The surface this binder covers lies on a transcriptional regulator from Bradyrhizobium. It runs from the end of a helix through a proline-rich loop and across to a neighbouring helix with charged and polar side chains. The binder is an antibody Fv, with each chain numbered sequentially along the sequence shown. Every structure and outcome here comes from computation, with no affinity ever measured.

The target: MRYEKQTFVEKARLAWGTPAPDWIQVLAEEADRVTATRAAKNIGYSAAVLSHVFANNYKGDLGAVEQKVRGALLGVKVMCPVYGEIGRDQCLDLQKNGPPFSSEASGRCYRSCRGIGGIPKCPNSRIPDGAR

The starting design: VH: DVQLQESGPSLVKPSQTLSLTCSVTGDSITNNYWSWIRKFPGNRLEYMGYVSASGYAYYNPSLKSRISITRDTSKNQYYLDLNSVTTEDTATYYCANFADDYWGQGTLVTVSA VL: DIVLTQSPATLSVTPGNSVSLSCRASQSVSKYLHWYQQKSHESPRLLIKFASTRVSGIPSRFSGSGSGTDFTLSINSVETEDFGMYFCQQGETWPITFGGGTKLEIK

The predicted pose of the binder on its target:
């Protein structure tokens, strides 16, 4: 007499055990609420990435996915040395930028994220020391 | 194959900080969450906390502000610091990938004057 | 915190007989109750997850049942390798907690 579709929350708890990390539970709850495709787009990933994350089988940078979820779905803010208080997800997007820069501020952000040009490295950066 | 190994002192004096290292091989610590669990004399288990894939730490409220779990991704290690220990902190300490059921072998830490 | 009460504290059994170990939660943990085995000088090993799902590689003589607050681990035809400690663990509510354990011993 069982016919229920497995939820993304159930998938995630099955693959991550209990506890499932809070951000994975939140992401799975969002995917259950709006669809995996919409939840993925909201955090800047694909439904395929969410599928791998929920299955505990993502081969990319899992910590980056976590930070996007914390910014977009958990409201986590960071203090950017250049742009002030911004969402953590916005911070991660800015770290992907490179030359040519569309503004003087984006050039300062590039240097701050990397700790170059005599500027101390931003504590919010996920860019490895010495990377460009 | 993921392997975890605890290292650190086996004897700590009361009021000092207990500091342990978990060395992980076979996977990057950025690919999962990583836990500390302890087993007291008398076989009681306590989940102490974990550090997330992005470096956020989560602690059992029973340990309040005495606990710190940190990591060094370049060494693929994560750490336990437990401040202001008493003899009641004597236990076998395990590091673990709790999601996938990988455990270190455990290290006995005795807190004694 | 959710308290898990395991009973009995010690269970003496002759190999070949069957046993049941109880775990009772102070509030509902739904199906998020797991069973670990720990033999002397070994790390814990997950046997049963989500109340009744046997982990790959665990012998079929181990089974789990229950939901909500009352859970049972059953071992049919206990073997000498099964002696040791058994712990239940809930994963419904942070912080996760363990039961006090049941020692399964010979005789």
């Amino acid at each position: 007499m069982r016919y229920e579709k497995q939820t993304f929350v159930e998938k995630a708890r099955l693959a991550w055990g209990t506890p499932a990390p809070d951000w994975i539970q939140v992401l799975a709850e969002e995917a259950d609420r709006v669809t995996a495709t919409r939840a993925a787009k909201n955090i800047g990933y694909s439904a395929a990435v969410l599928s791998h994350v929920f299955a505990n089988n993502y081969k990319g940078d899992l910590g980056a996915v976590e930070q996007k979820v914390r910014g977009a779905l958990l409201g986590v803010k960071v203090m950017c040395p250049v742009y002030g208080e911004i969402g953590r997800d916005q911070c991660l997007d800015l770290q992907k930028n490179g030359p040519p820069f569309s503004s003087e501020a984006s050039g300062r952000c590039y240097r701050s994220c990397r700790g170059i040009g005599g500027i101390p490295k931003c504590p919010n950066s996920r860019i490895p020391d010495g990377a460009r | 194959d993921v392997q975890l190994q605890e290292s650190g002192p086996s004897l700590v004096k009361p009021s000092q900080t207990l500091s342990l290292t978990c060395s992980v091989t076979g996977d990057s610590i950025t690919n999962n969450y990583w836990s500390w669990i302890r087993k007291f004399p008398g076989n009681r288990l306590e989940y102490m906390g974990y550090v997330s894939a992005s470096g956020y730490a989560y602690y059992n409220p029973s340990l309040k502000s005495r606990i710190s779990i940190t990591r060094d991704t370049s060494k693929n290690q994560y750490y336990l610091d437990l401040n202001s220990v008493t003899t009641e902190d004597t236990a076998t300490y395990y590091c673990a990938n709790f999601a996938d059921d990988y455990w270190g072998q455990g290290t006995l830490v005795t807190v004694s004057a | 915190d959710i308290v898990l009460t395991q009973s009995p504290a010690t269970l003496s059994v002759t190999p070949g007989n069957s046993v049941s170990l109880s775990c009772r939660a102070s509030q509902s943990v739904s199906k998020y109750l797991h069973w670990y085995q720990q033999k002397s000088h070994e790390s814990p090993r997950l046997l049963i997850k989500f109340a009744s799902t046997r982990v790959s590689g665990i012998p079929s003589r181990f089974s789990g049942s229950g939901s909500g607050t009352d859970f049972t681990l059953s071992i049919n035809s206990v073997e000498t390798e099964d002696f040791g400690m058994y712990f239940c663990q809930q994963g419904e509510t942070w912080p996760i907690t363990f039961g006090g354990g049941t020692k399964l011993e010979i005789k």

At the outset, VL and CDR-H3 meet the target's R13 to P19, while VH CDR-H2 lies against L62 to R70. Residues marked VH or VL are the binder's, and those they contact are the target's. Each trial is compared with the working design, the best so far, which begins as this starting Fv.

Would you expect VH Y33->L/S54->R to loosen this binder's hold on the target? Yes, the predicted hold loosens sharply. VH Y33, in CDR-H1, rests on W16 and P21 and hydrogen-bonds to the P19 backbone, while VH S54, in CDR-H2, bonds to E66 and Q67. The variant has no reliable pose, so we cannot tell whether the lost ring or the bulky arginine is responsible.

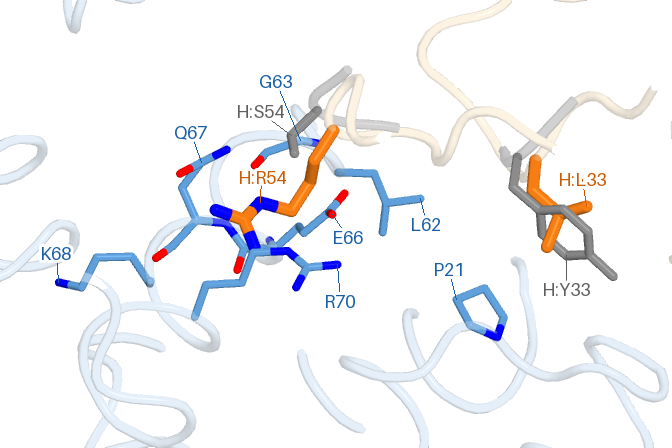
VH Y33->L/S54->R is overlaid on the earlier pose near the target's P21, E66 and Q67, with old side chains gray, new ones orange and target residues blue. Here and below, any dashes link polar atoms that lie close in one sampled model; the text goes by what most predictions agree on, which may be fewer bonds.

Does the VH Y50->K variant weaken or strengthen the association with the target? It weakens it greatly, by prediction. This CDR-H2 tyrosine only grazes P21 and D22. Lysine could in principle pair with D22, but no dependable pose emerges, suggesting that the ring matters more than its light contact implies.

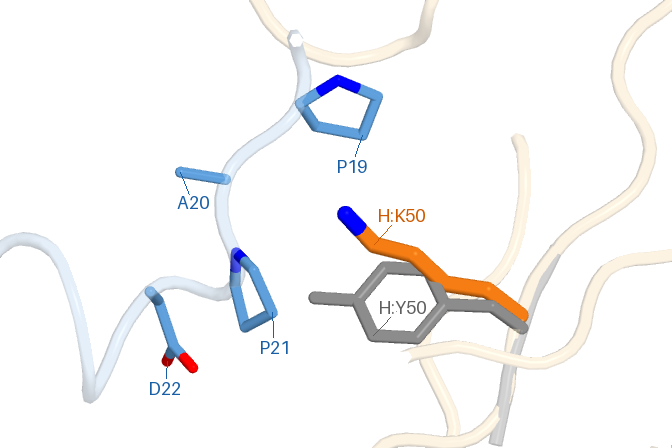
VH Y50->K is overlaid on the earlier pose beside the target's P21 and D22.

Would VH F98->R tighten or loosen the grip on the target? It loosens the modelled grip. The CDR-H3 phenylalanine lies against P19, and the arginine variant cannot be placed with confidence. In these surroundings, a flexible charged group may not make up for the lost nonpolar contact.

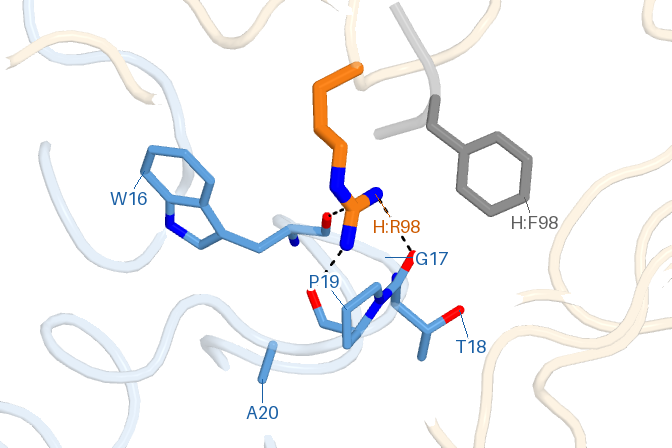
VH F98->R is shown with the target's W16 to A20.

Does binding rise after VH S54->Q? No, predicted binding falls steeply. The serine sits against G63, E66 and Q67, bonding to E66 through both backbone and side chain. The glutamine variant's pose is uncertain, but a longer side chain plausibly finds no room so near the helix.

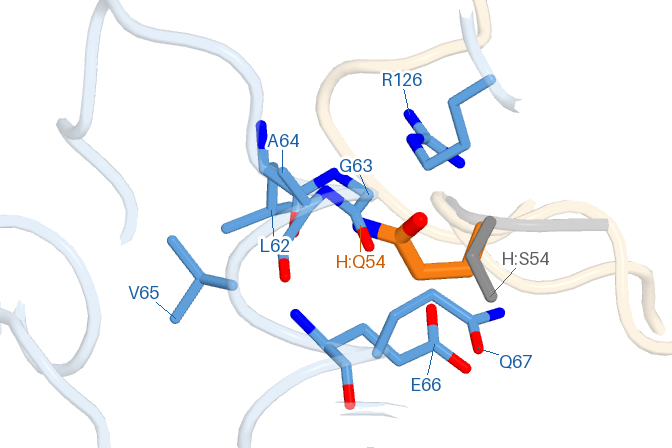
VH S54->Q is overlaid on the earlier pose near the target's G63, E66 and Q67.

Can you tell me whether VH A99->F weakens or strengthens the grip? It weakens the computed grip considerably. This CDR-H3 alanine nestles against W16, and phenylalanine leaves no trustworthy pose. A space suited to a methyl group probably cannot take a ring.

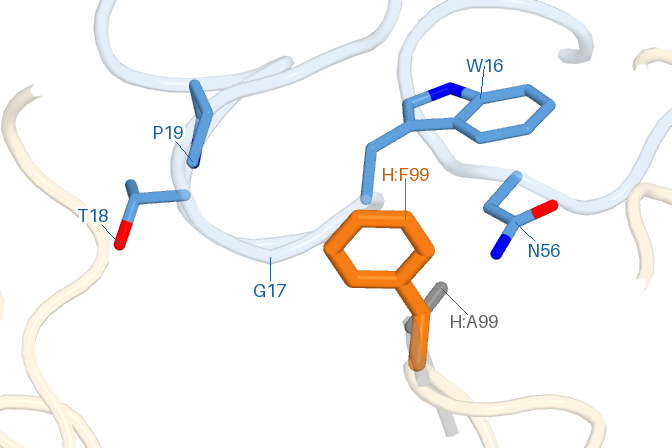
VH A99->F is shown near the target's W16, G17 and N56.

Would you expect VH Y33->F/S54->D to loosen the hold? Yes, the model loosens it severely and settles on no clear pose. Phenylalanine lacks the hydroxyl that VH Y33 offers the P19 backbone, and aspartate brings a negative charge toward E66. Either could be costly, and this trial does not separate them.

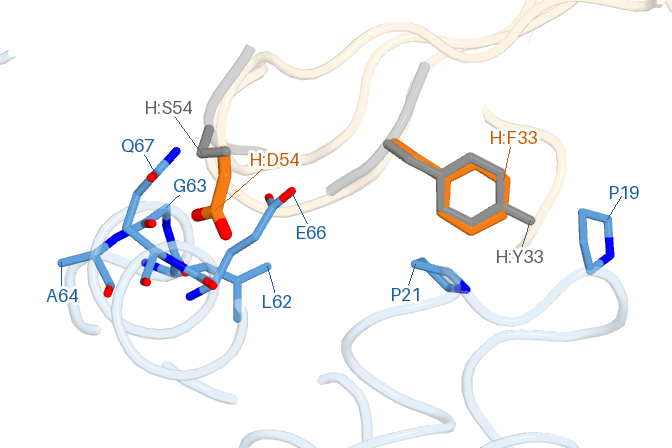
VH Y33->F/S54->D is overlaid on the earlier pose near the target's P19, P21 and E66.

Does VH N32->D/Y56->D weaken or strengthen the association? The prediction is a much weaker one. VH N32, in CDR-H1, brushes W16, N56 and L62, and VH Y56, in CDR-H2, leans on R70. Aspartate might attract that arginine, but it gives up the ring's broad face. With paired mutations and no firm pose, the cause stays open.

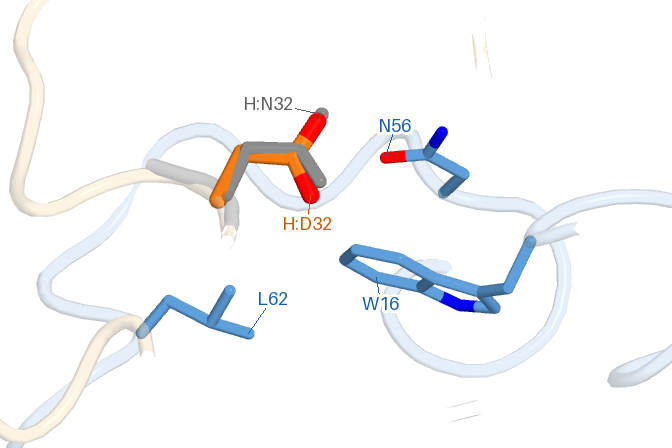
VH N32->D is overlaid on the earlier pose near the target's W16, N56 and L62.

Would VH N31->D/N32->G tighten or loosen the grip? It is predicted to loosen it greatly. Both asparagines skim the surface around N56 and L62, and the variant has no secure placement. Such faint contacts do not explain the loss, though added charge or glycine's flexibility might unsettle CDR-H1.

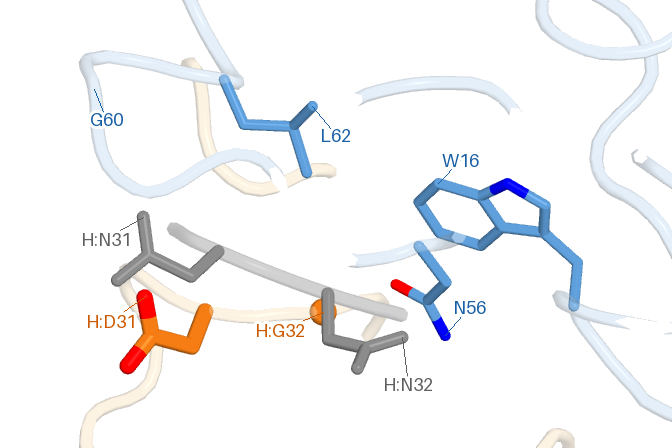
VH N31->D/N32->G is shown near the target's W16, N56, G60 and L62.

Does binding rise after VL E92->A? No, computed binding falls. This CDR-L3 glutamate forms a salt bridge with R13, which alanine cannot. The variant's pose is unresolved, so it is unclear whether the charge is missed or simply a long polar side chain.

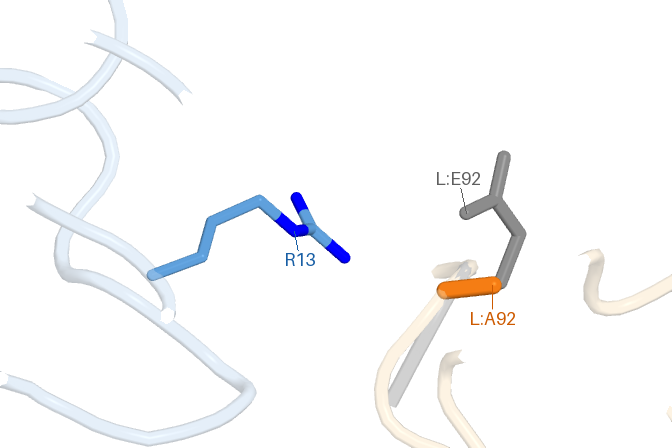
VL E92->A is overlaid on the earlier pose beside the target's R13.

Would you say VL W94->Y weakens or strengthens the grip? It strengthens the predicted grip greatly, and the variant becomes the working design. The CDR-L3 tryptophan simply rests on P19, whereas tyrosine lies against both P19 and A20 and hydrogen-bonds to their backbone. A slimmer ring tipped with a hydroxyl seems to suit the loop's exposed peptide groups.

Elsewhere, VH N32 gains a bond to N56, VH Y50 gains one to D22, and VL H34 settles against T18, while VH S54 eases off Q67.

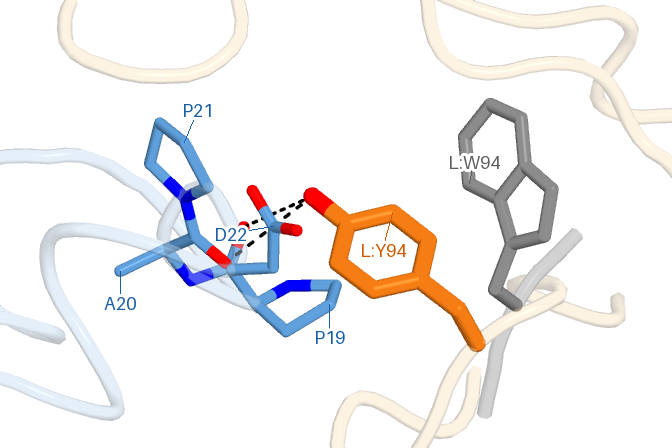
VL W94->Y is shown with the target's P19, A20, P21 and D22.

Would you expect VH Y50->T to loosen the hold? Yes, the modelled hold is far looser. The tyrosine now packs against P21 and bonds to D22, while threonine keeps no stable contact. The bonds from VH N32 to N56 and VL H34 to T18 also vanish, as does VL F50's contact with T18. Taken with the lysine result, this suggests a need for both reach and a ring.

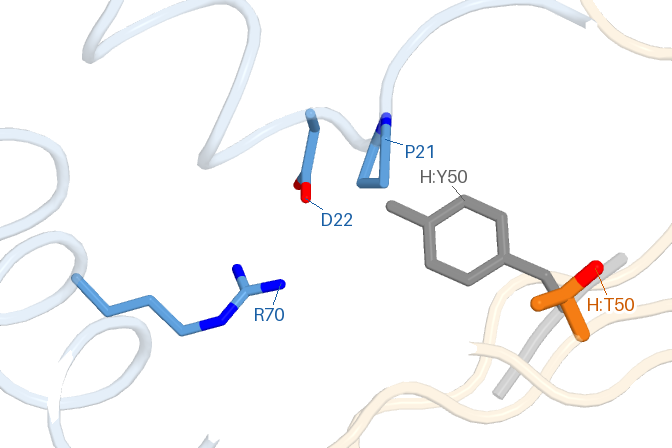
VH Y50->T is shown near the target's P21, D22 and R70.

Does VH T30->S/Y33->K weaken or strengthen the association? It weakens it, according to the model. VH position 30, in CDR-H1, only grazes L62 either way. Lysine at 33 keeps the P21 contact and P19 backbone bond but loses the tyrosine's packing and backbone bond with W16, while VH S54 returns to Q67. Losing W16 is the likelier cause, though neither mutation is tried alone.

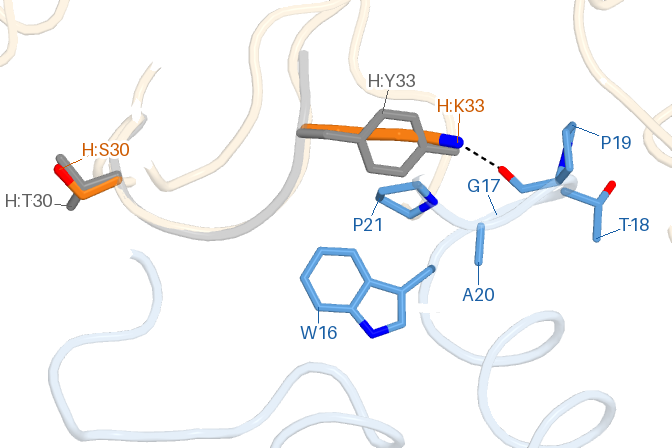
VH T30->S/Y33->K is shown with the target's W16 to P21.

Would VH F98->R/VL I96->V tighten or loosen the grip? It tightens the computed grip, and both mutations join the working design. VH F98 by now only brushes W16, G17 and T18, whereas arginine hydrogen-bonds to the T18 and P19 backbone. In CDR-L3, valine keeps isoleucine's contact with P19. VL G91 gains a backbone bond to T18 and VH S54 regains Q67, although VL H34 packs less against T18.

The same arginine fared worse alone in the starting design. The smaller valine, the tyrosine at VL 94, or both may let it reach the loop, so neither new mutation earns the credit alone.

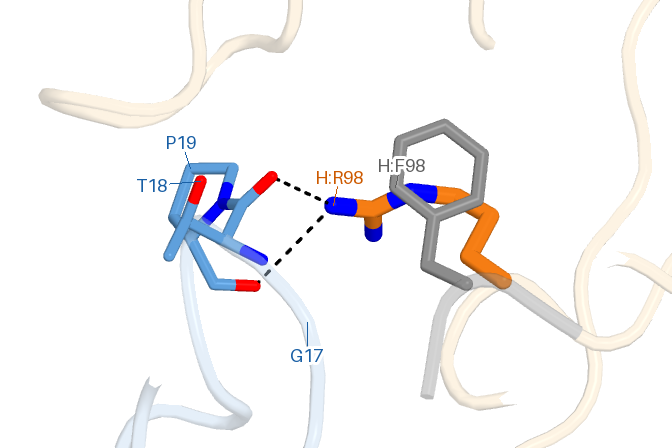
VH F98->R is shown beside the target's G17, T18 and P19.

Does binding rise after VL E92->Q? Yes, predicted binding rises, and the glutamine is carried forward. In the working design the glutamate has no salt bridge and only skims R13 and P19. Glutamine skims just P19, and the VL G91 bond to T18 disappears, so contacts do not explain the gain. Perhaps it sheds an unpaired charge while keeping the polar bulk that alanine lacks.

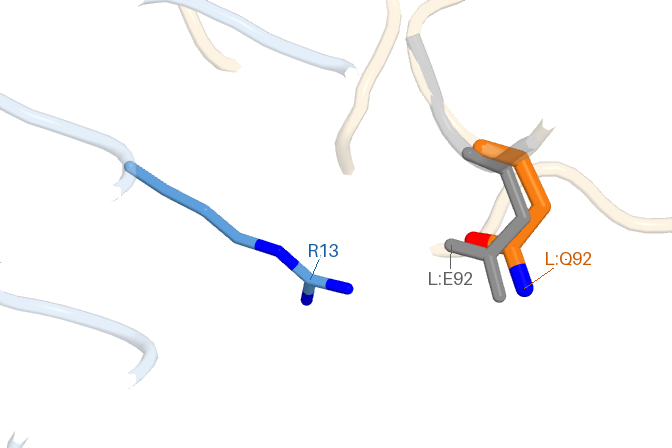
VL E92->Q is shown near the target's R13.

Can you say whether VL Y32->N weakens or strengthens the grip? The expected grip is much weaker. This CDR-L1 tyrosine bonds to R13 and lies across R13 and T18, both of which asparagine hardly reaches. A short amide apparently cannot replace the platform a ring gives an arginine.

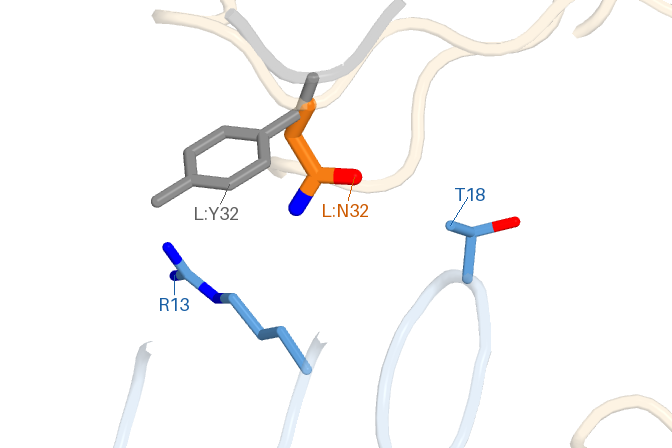
VL Y32->N is shown with the target's R13 and T18.

Would you expect VH N31->S to loosen the hold? Yes, the predicted hold loosens a great deal. The asparagine only brushes L62, and serine lightly touches W16, N56 and L62, but the neighbouring VH N32 loses its bond to N56. The effect may be indirect, with VH N31 helping to shape CDR-H1.

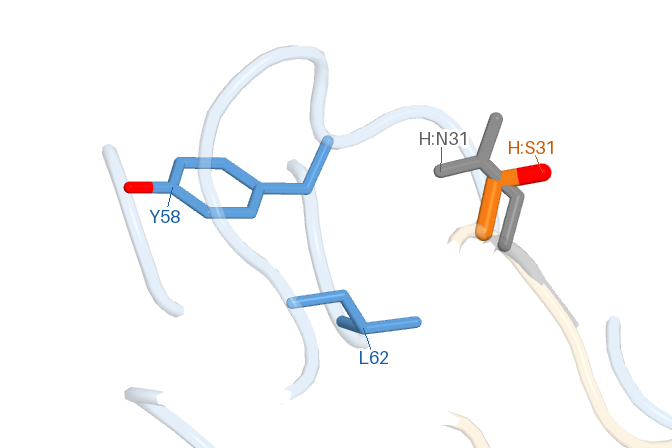
VH N31->S is shown near the target's Y58 and L62.

Does VH S52->H/VL G91->L weaken or strengthen the association? It weakens the modelled association sharply and leaves no credible pose. VH S52, in CDR-H2, bonds to E66, and VL G91, in CDR-L3, just touches T18 and P19. Both replacements add bulk close to the target, so crowding at either is plausible.

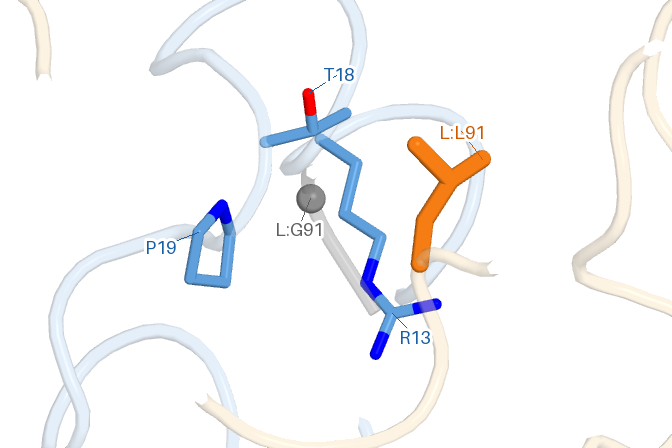
VL G91->L is shown near the target's R13, T18 and P19.

The best design overall carries VH F98->R with VL E92->Q/W94->Y/I96->V. It is predicted to bind far better than the start, with a confidently modelled interface.

Its sequence: VH: DVQLQESGPSLVKPSQTLSLTCSVTGDSITNNYWSWIRKFPGNRLEYMGYVSASGYAYYNPSLKSRISITRDTSKNQYYLDLNSVTTEDTATYYCANRADDYWGQGTLVTVSA VL: DIVLTQSPATLSVTPGNSVSLSCRASQSVSKYLHWYQQKSHESPRLLIKFASTRVSGIPSRFSGSGSGTDFTLSINSVETEDFGMYFCQQGQTYPVTFGGGTKLEIK

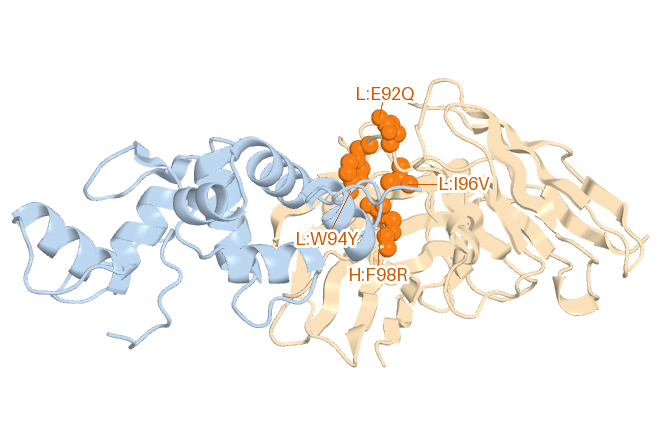
The final complex is shown with the target pale blue, the binder pale orange and the side chains that differ from the start as orange spheres.

What, then, does this target want from a binder? The predictions favor side chains that both cover the W16 to D22 stretch and hydrogen-bond to its backbone, as tyrosines do at VL 94, VH 33 and VH 50. Arginine at VH 98 adds backbone bonds, but is favored only in the company of VL Y94 and V96. VL H34 and Q89 bond to T18. Around R13, the predictions favor the rings of VL Y32 and F50, with neutral glutamine at VL 92.

On the other helix, the favored design keeps small serines at VH 52 and 54 for E66, VH A53 against L62 and VH Y56 against R70. It also retains alanine at VH 99 against W16, and the asparagines at VH 31 and 32, the latter bonding to N56. The predictions argue against enlarging VH S54 or A99, giving up the tyrosines at VH 50 or VL 32, and assuming that a lightly touching residue is free to change.